# Designing a nanobody against a cyanobacterial DUF190 protein

The target is a DUF190 domain-containing protein from Cyanophyceae: MKVWKQLSIYTSEGSRLGTRALHTAMIATALEQGLYSAIAVKSMEGFGPQMAIPTANHMALDSDLPIEVRIIDEPERINEFLASQRDTLGTCVVVLRDIEIFWAPQS

The starting binder is a nanobody (VHH): QVQLQESGGGLVQAGGSLRLSCAVSGITFSTLVMYWYRQAPGKQRELVAIITSSGSTSYADSAKGRFTISRDNTKNTVYLQMDNLKPEDTAVYYCNAFLLGDDYWGQGTQVTVSS

The predicted pose of the binder on its target:
């Protein structure tokens, strides 16, 4: 039985890294580093440390919904990713949890 | 009880070389990402070099081509080989270990480069 880490990074649709959405940049970096899996999960509703619930009469322009970037891999790989993103993640809530891998195709 | 102990600093003439060592105890060394930072008087601490747990390396522009970071997992030690030293390299050098959000720091070792 393998114990991996799930890394959860809470950001938002409007969060940027340069000209890119922050979540897009994080997934691209995870792919470049060869991490096992990285996805962005878009919320339907919620709030973060800024303590604001997005409300708008024209949701497409004013919506800033929370996004969770979810990455899984072995602890050493997650540590390397976290180390590489120290400056970028300073504004995000970052959560780590142990996960038990039952089946992981293709190593 | 995690301990990082730097050594190998000292006084050296410009153009010379030094090898810094950082011995790590109290934690599983092979999982760490290791850093060297330096801080000159009156300046902010700045990154010098990084070595990942898998052995990949990265350098600040000021160190590229002159400094080499390496690790020996059998000795729980990270090294910084500094060649072609310049007076601008004068600083206290710190090793730093990173594990899953936790940072561990050594006490620092002084490097002084005379002209």
């Amino acid at each position: 039985m393998k114990v991996w880490k799930q890394l959860s990074i809470y950001t938002s649709e409007g969060s940027r890294l340069g000209t890119r959405a922050l979540h897009t940049a994080m997934i691209a970096t995870a792919l470049e580093q060869g991490l096992y899996s990285a996805i962005a999960v878009k919320s339907m509703e919620g709030f973060g440390p800024q303590m604001a619930i997005p409300t708008a009469n024209h949701m497409a322009l004013d919506s800033d919904l929370p996004i969770e970037v979810r990455i899984i891999d072995e602890p050493e790989r997650i540590n390397e990713f976290l180390a590489s993103q120290r400056d970028t993640l300073g504004t995000c809530v970052v959560v780590l949890r142990d996960i038990e891998i039952f089946w992981a195709p293709q190593s | 009880q995690v301990q990082l102990q730097e050594s190998g600093g000292g006084l050296v003439q410009a153009g010379g070389s030094l090898r810094l060592s950082c011995a790590v105890s109290g934690i599983t060394f092979s999982t760490l990402v290791m850093y060297w930072y330096r801080q000159a008087p009156g300046k902010q601490r700045e990154l010098v070099a990084i070595i990942t747990s898998s052995g990949s390396t990265s350098y600040a522009d000021s160190a590229k081509g002159r400094f080499t970071i390496s690790r020996d997992n059998t000795k729980n030690t990270v090294y910084l080989q500094m060649d072609n030293l310049k007076p601008e390299d004068t600083a206290v050098y710190y090793c730093n270990a990173f594990l899953l959000g936790d940072d561990y720091w050594g006490q620092g070792t002084q490097v002084t480069v005379s002209s």

The site centres on a target helix that presents Asn79, Glu80, Leu82, Ala83 and Arg86, with Leu96 on a nearby strand. All three binder loops reach it. CDR1 spans target Asn79 to Arg86, CDR2 hydrogen-bonds to target Glu80, and CDR3 supplies hydrophobic contacts and a salt bridge from its Asp103 to target Arg86.

Residues are numbered sequentially along each chain, without an antibody numbering scheme. However plausible they look, the structures and binding effects here are computed, not measured. Each trial edits the best design so far, called the parent.

## The three loops along the helix

What does F98W do in CDR3? It ranks far worse than the parent. Binder Phe98 rests against target Leu82, Ala83 and Arg86, and its backbone hydrogen-bonds to Asn79. With tryptophan, no reliable binding arrangement emerges, perhaps because the larger ring cannot settle against the helix.

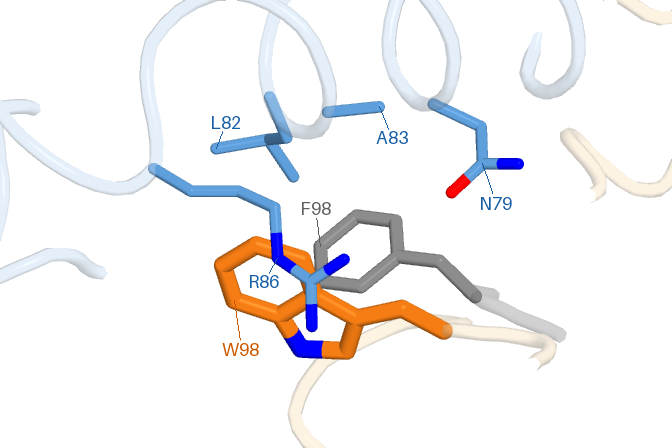
F98W is overlaid on the parent's pose, with the old side chain gray, the new one orange, and target Asn79, Leu82, Ala83 and Arg86 blue. These views use one predicted model apiece and draw its polar contacts as dashes; the discussion ignores those that don't recur across predictions.

How does T31V fare in CDR1? The modelled interface improves, and this design becomes the parent. Valine replaces threonine's hydroxyl with a methyl and keeps the backbone hydrogen bond to target Asn79. Elsewhere, binder Tyr35 loses its hydrogen bond to the target Ala83 backbone, and binder Asn96 loses its bond to target Arg86. These changes do not explain the gain.

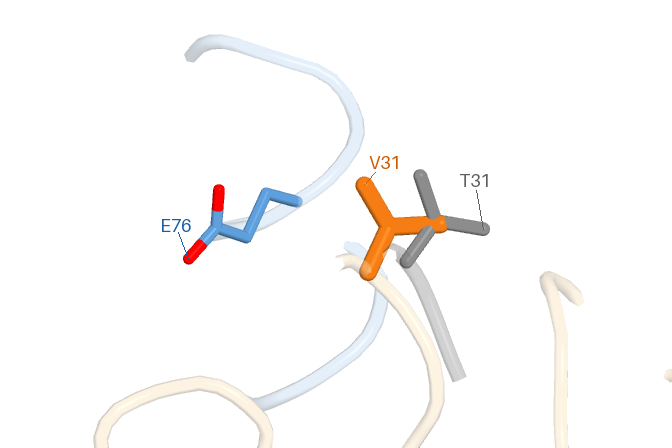
T31V is shown beside target Glu76.

What follows from S54T in CDR2? Predicted affinity is lower, so Ser54 stays. Both serine and threonine hydrogen-bond to target Glu80 through backbone and side chain. The extra methyl might strain the loop, but the contacts themselves reveal no cause.

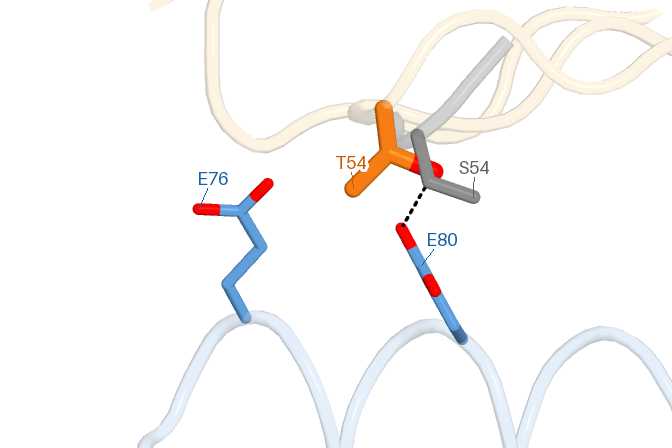
S54T appears with target Glu76 and Glu80.

What is the effect of L100I in CDR3? It is predicted to be highly damaging. Binder Leu100 touches target Asn79 and Leu96 and makes a backbone hydrogen bond to Asn79, whereas the variant cannot be placed with confidence. The two side chains are isomers, so shape is the likely issue: isoleucine branches closer to the backbone.

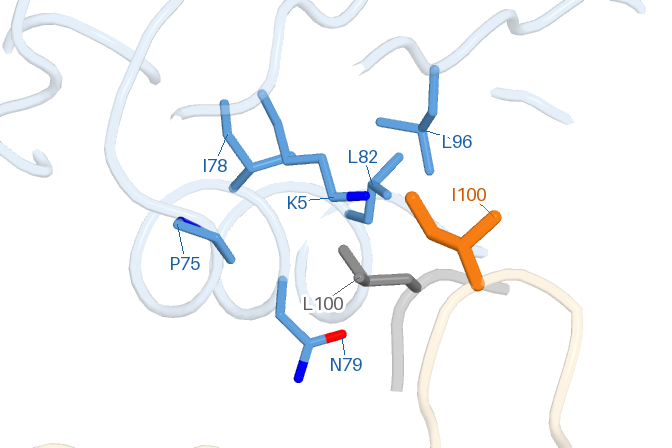
L100I is overlaid on the parent's pose near target Pro75, Asn79, Leu82 and Leu96.

How does CDR2 respond to S53R? The modelled interface deteriorates sharply. Binder Ser53 lies against target Glu76 and hydrogen-bonds to Glu80 through both backbone and hydroxyl. Arginine complements those acids in charge, yet yields no convincing complex. A close fit probably matters more here than charge.

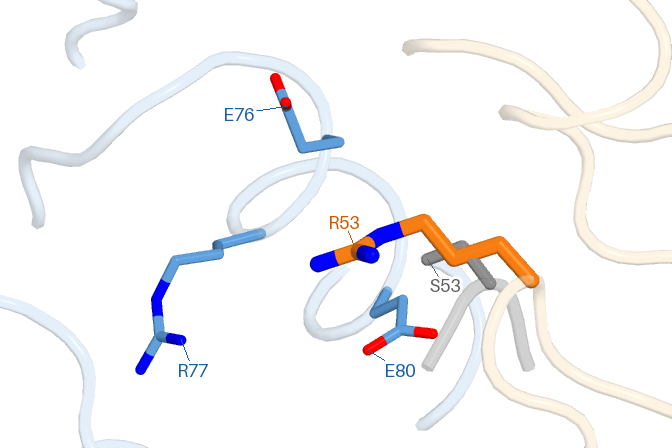
S53R is drawn with target Glu76, Arg77 and Glu80.

## CDR3 around target Asn79

What happens with F98L? Predicted affinity is much lower. In this parent, binder Phe98 contacts target Asn79 as well as Leu82, Ala83 and Arg86. Leucine is also hydrophobic but leaves the binding mode uncertain, which suggests that the broad, flat ring matters.

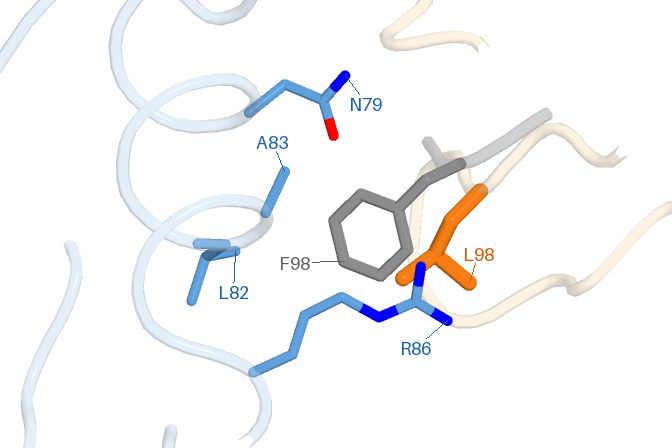
F98L is overlaid on the parent's pose beside target Asn79, Leu82, Ala83 and Arg86.

Where does F98Y place the design? It ranks far worse, and Phe98 stays. Tyrosine keeps the ring that lies along the target helix, but no dependable complex results. Its added hydroxyl may lack room or a hydrogen-bonding partner.

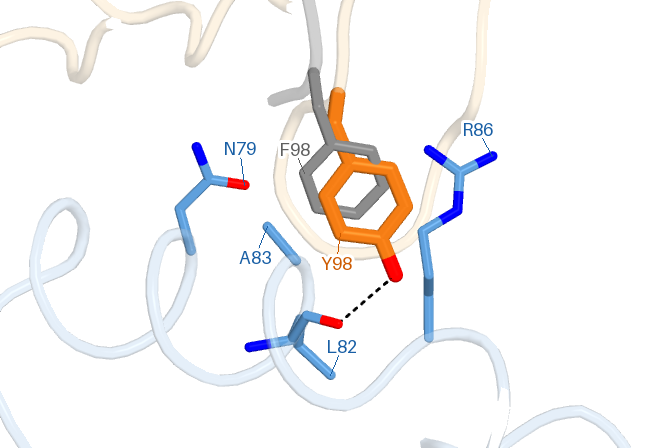
F98Y is shown with target Asn79, Leu82, Ala83 and Arg86.

What does L100F change? It is predicted to boost binding and is carried forward. Binder Phe100 retains leucine's contacts with target Asn79 and Leu96, including the backbone hydrogen bond to Asn79, and also reaches target Lys5 and Pro75. The ring appears to cover more of the largely nonpolar surface where helix meets strands.

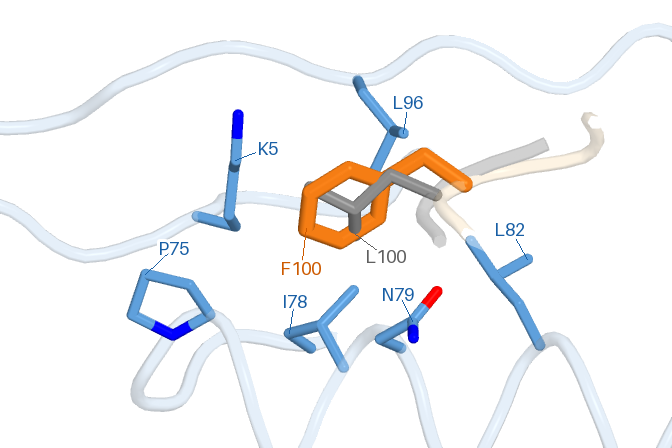
L100F appears among target Lys5, Pro75, Ile78, Asn79, Leu82 and Leu96.

What about L99Y, one position earlier? The edit is predicted to be advantageous and joins the parent. Both leucine and tyrosine only graze target Asn79, so direct contact does not account for the result. Binder Ser53 gains a hydrogen bond to the target Glu76 backbone, which may reflect a small shift in how the nanobody sits.

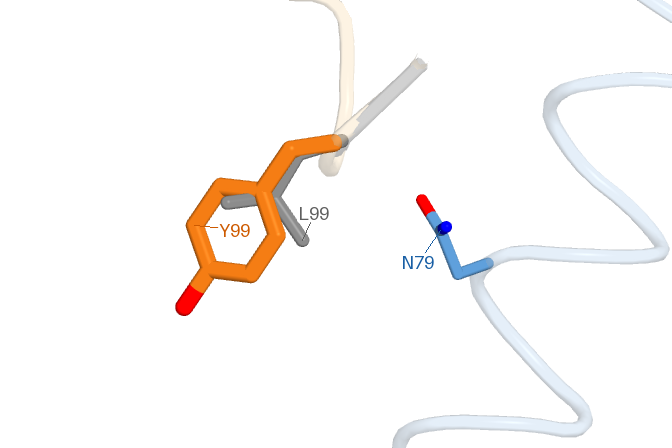
L99Y is shown next to target Asn79.

## CDR1 and CDR2 on the helix face

How does Y35R fare in CDR1? The design ranks far worse. Binder Tyr35 hydrogen-bonds to target Arg86, while arginine loses that bond and merely brushes target Ala83. It also brings positive charge near Arg86, which may add repulsion. A new contact between binder Phe100 and target Leu82 does not compensate.

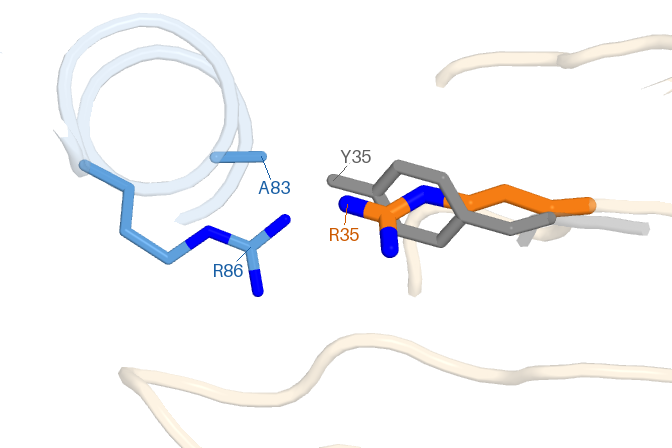
Y35R is drawn with target Ala83 and Arg86.

What does S53I do in CDR2? It is predicted to diminish binding greatly. Binder Ser53 now hydrogen-bonds to the target Glu76 backbone as well as to Glu80, and the isoleucine variant finds no trustworthy placement. Like arginine, isoleucine removes the hydroxyl and adds bulk, and either change could disrupt this polar cluster.

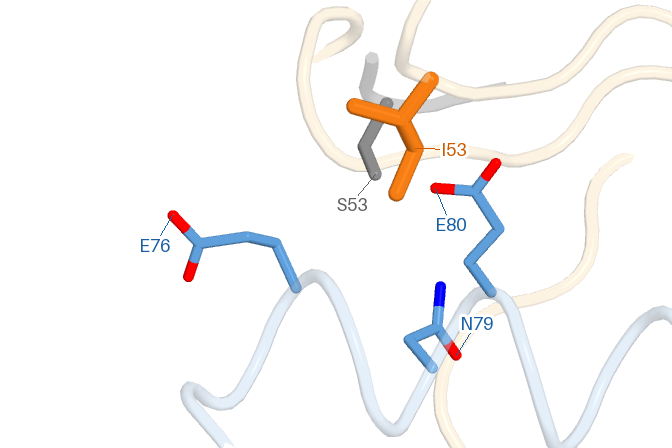
S53I appears beside target Glu76, Asn79 and Glu80.

What comes of V33S in CDR1? Predicted affinity is far lower. Binder Val33 nestles against target Glu80 and Ala83, but with serine the complex is poorly defined. A small polar group probably cannot replace valine's nonpolar contact with the alanine methyl and the glutamate's carbon chain.

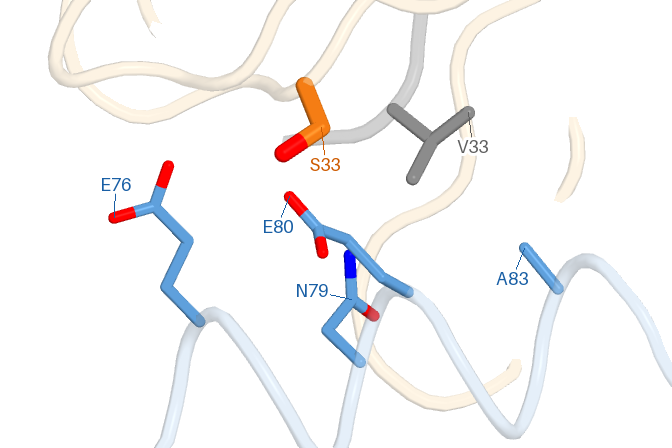
V33S is shown with target Glu76, Asn79, Glu80 and Ala83.

## The surfaces around target Ala83 and Leu96

How does CDR3 respond to F98G? The modelled interface deteriorates severely. Glycine removes the whole side chain that spans target Asn79, Leu82, Ala83 and Arg86, and no clear binding mode remains. Lost packing and a more flexible loop could both contribute.

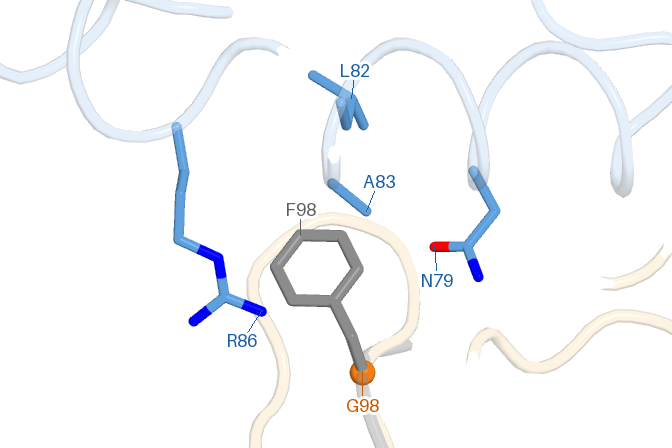
F98G is overlaid on the parent's pose with target Asn79, Leu82, Ala83 and Arg86.

What does F98S do at the same position? It too is predicted to be very damaging. Phenylalanine's contacts along the target helix again give way to an uncertain arrangement. Serine lacks glycine's unusual backbone freedom, so the missing ring is the simpler explanation for both results.

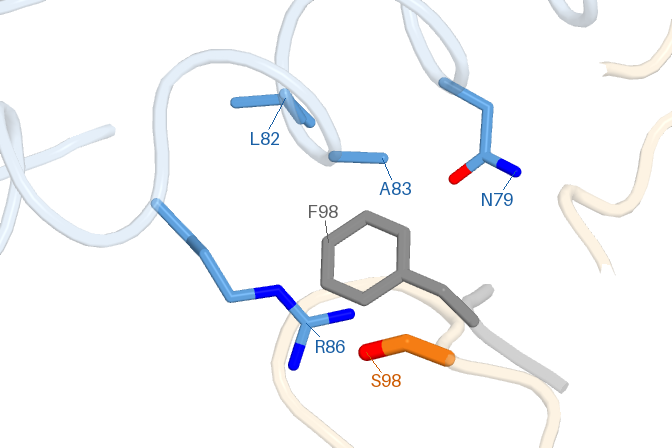
F98S is overlaid on the parent's pose near target Asn79, Leu82, Ala83 and Arg86.

What is the effect of V33W in CDR1? It ranks far worse than the parent. Where valine fits against target Glu80 and Ala83, tryptophan gives no credible complex, possibly because it holds the loop off the helix. Together with V33S, this suggests a position that needs a side chain both compact and nonpolar.

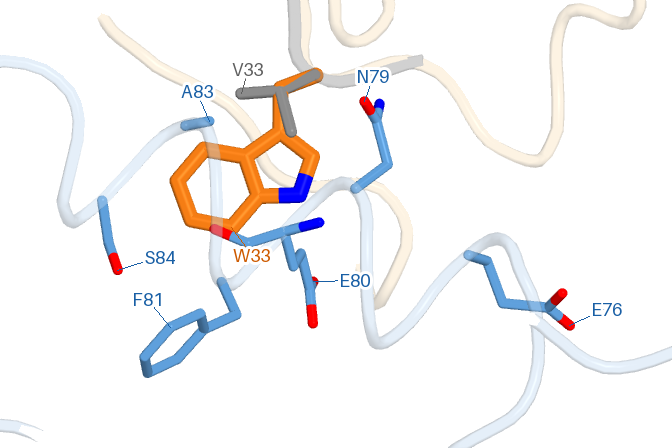
V33W is overlaid on the parent's pose beside target Asn79, Glu80, Ala83 and Ser84.

What happens when F100L restores the original CDR3 leucine? Predicted affinity is lower, and Phe100 is kept. Leucine preserves the contacts with target Asn79 and Leu96 but gives up Lys5, Pro75 and Ile78, all of which the ring touches in this parent. Binder Tyr99 settles against target Asn79, while binder Ser53 loses its bond to the target Glu76 backbone. Phenylalanine's predicted advantage thus holds with either leucine or tyrosine at binder position 99.

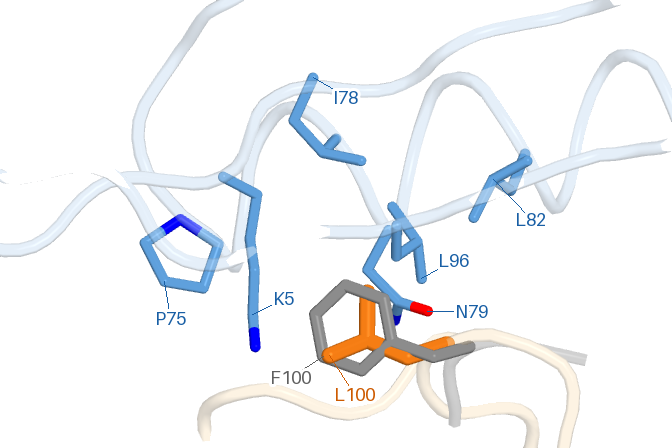
F100L appears among target Lys5, Pro75, Ile78, Asn79, Leu82 and Leu96.

How does Y35L play out in CDR1? It is predicted to diminish binding sharply. Leucine cannot make tyrosine's hydrogen bond to target Arg86 and scarcely reaches that residue or Ala83. Binder Ile50 gains contact with target Ser84, and binder Ser53 and Asn96 gain hydrogen bonds to target Glu76 and Arg86, respectively.

However, the backbones of binder Val31 and Ser53 lose their bonds to target Asn79 and Glu80, and Ser53 lets go of the target Glu76 backbone. Such widespread changes suggest that Tyr35 helps set the nanobody's position on the helix.

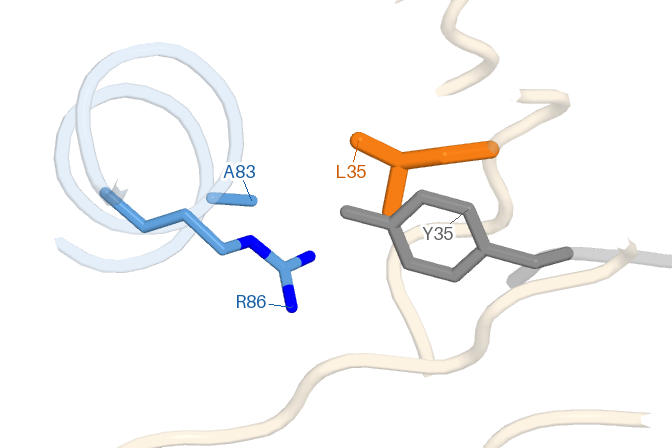
Y35L is drawn beside target Ala83 and Arg86.

## The whole interface

The best design overall carries T31V+L99Y+L100F: QVQLQESGGGLVQAGGSLRLSCAVSGITFSVLVMYWYRQAPGKQRELVAIITSSGSTSYADSAKGRFTISRDNTKNTVYLQMDNLKPEDTAVYYCNAFYFGDDYWGQGTQVTVSS

It ranks far better than the starting design, although confidence in its predicted interface is only moderate.

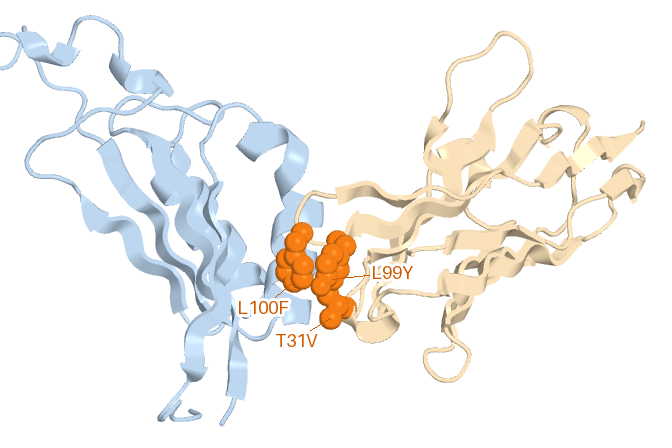
The final complex shows the target in pale blue and the binder in pale orange, with the side chains changed by T31V+L99Y+L100F as orange spheres.

## What this target wants from a binder

The predictions favor two phenylalanines in CDR3, each with a backbone hydrogen bond to target Asn79. Binder Phe98 lies along target Asn79, Leu82, Ala83 and Arg86, and every replacement tried ranks far worse, even the aromatic ones. Binder Phe100 covers target Lys5, Pro75, Ile78, Asn79 and Leu96. It outranks leucine, which in turn far outranks isoleucine.

Around target Glu80, the predictions favor small hydrogen-bonding serines at binder positions 53 and 54, and a compact, nonpolar valine at 33. Target Arg86 is met by a hydrogen bond from binder Tyr35 and a salt bridge from binder Asp103, though no trial tests the latter. Binder Val31, which touches target Glu76 and Asn79 in the final complex, is also preferred, as is binder Tyr99, but the reasons are less clear.

On the binder, the predictions argue against added bulk at 33, 53 or 54, serine at 33, isoleucine at 100, and replacing Tyr35 or Phe98. They also caution against choosing by charge alone, since arginine at 53 ranks far worse than serine despite the acidic target residues beside it.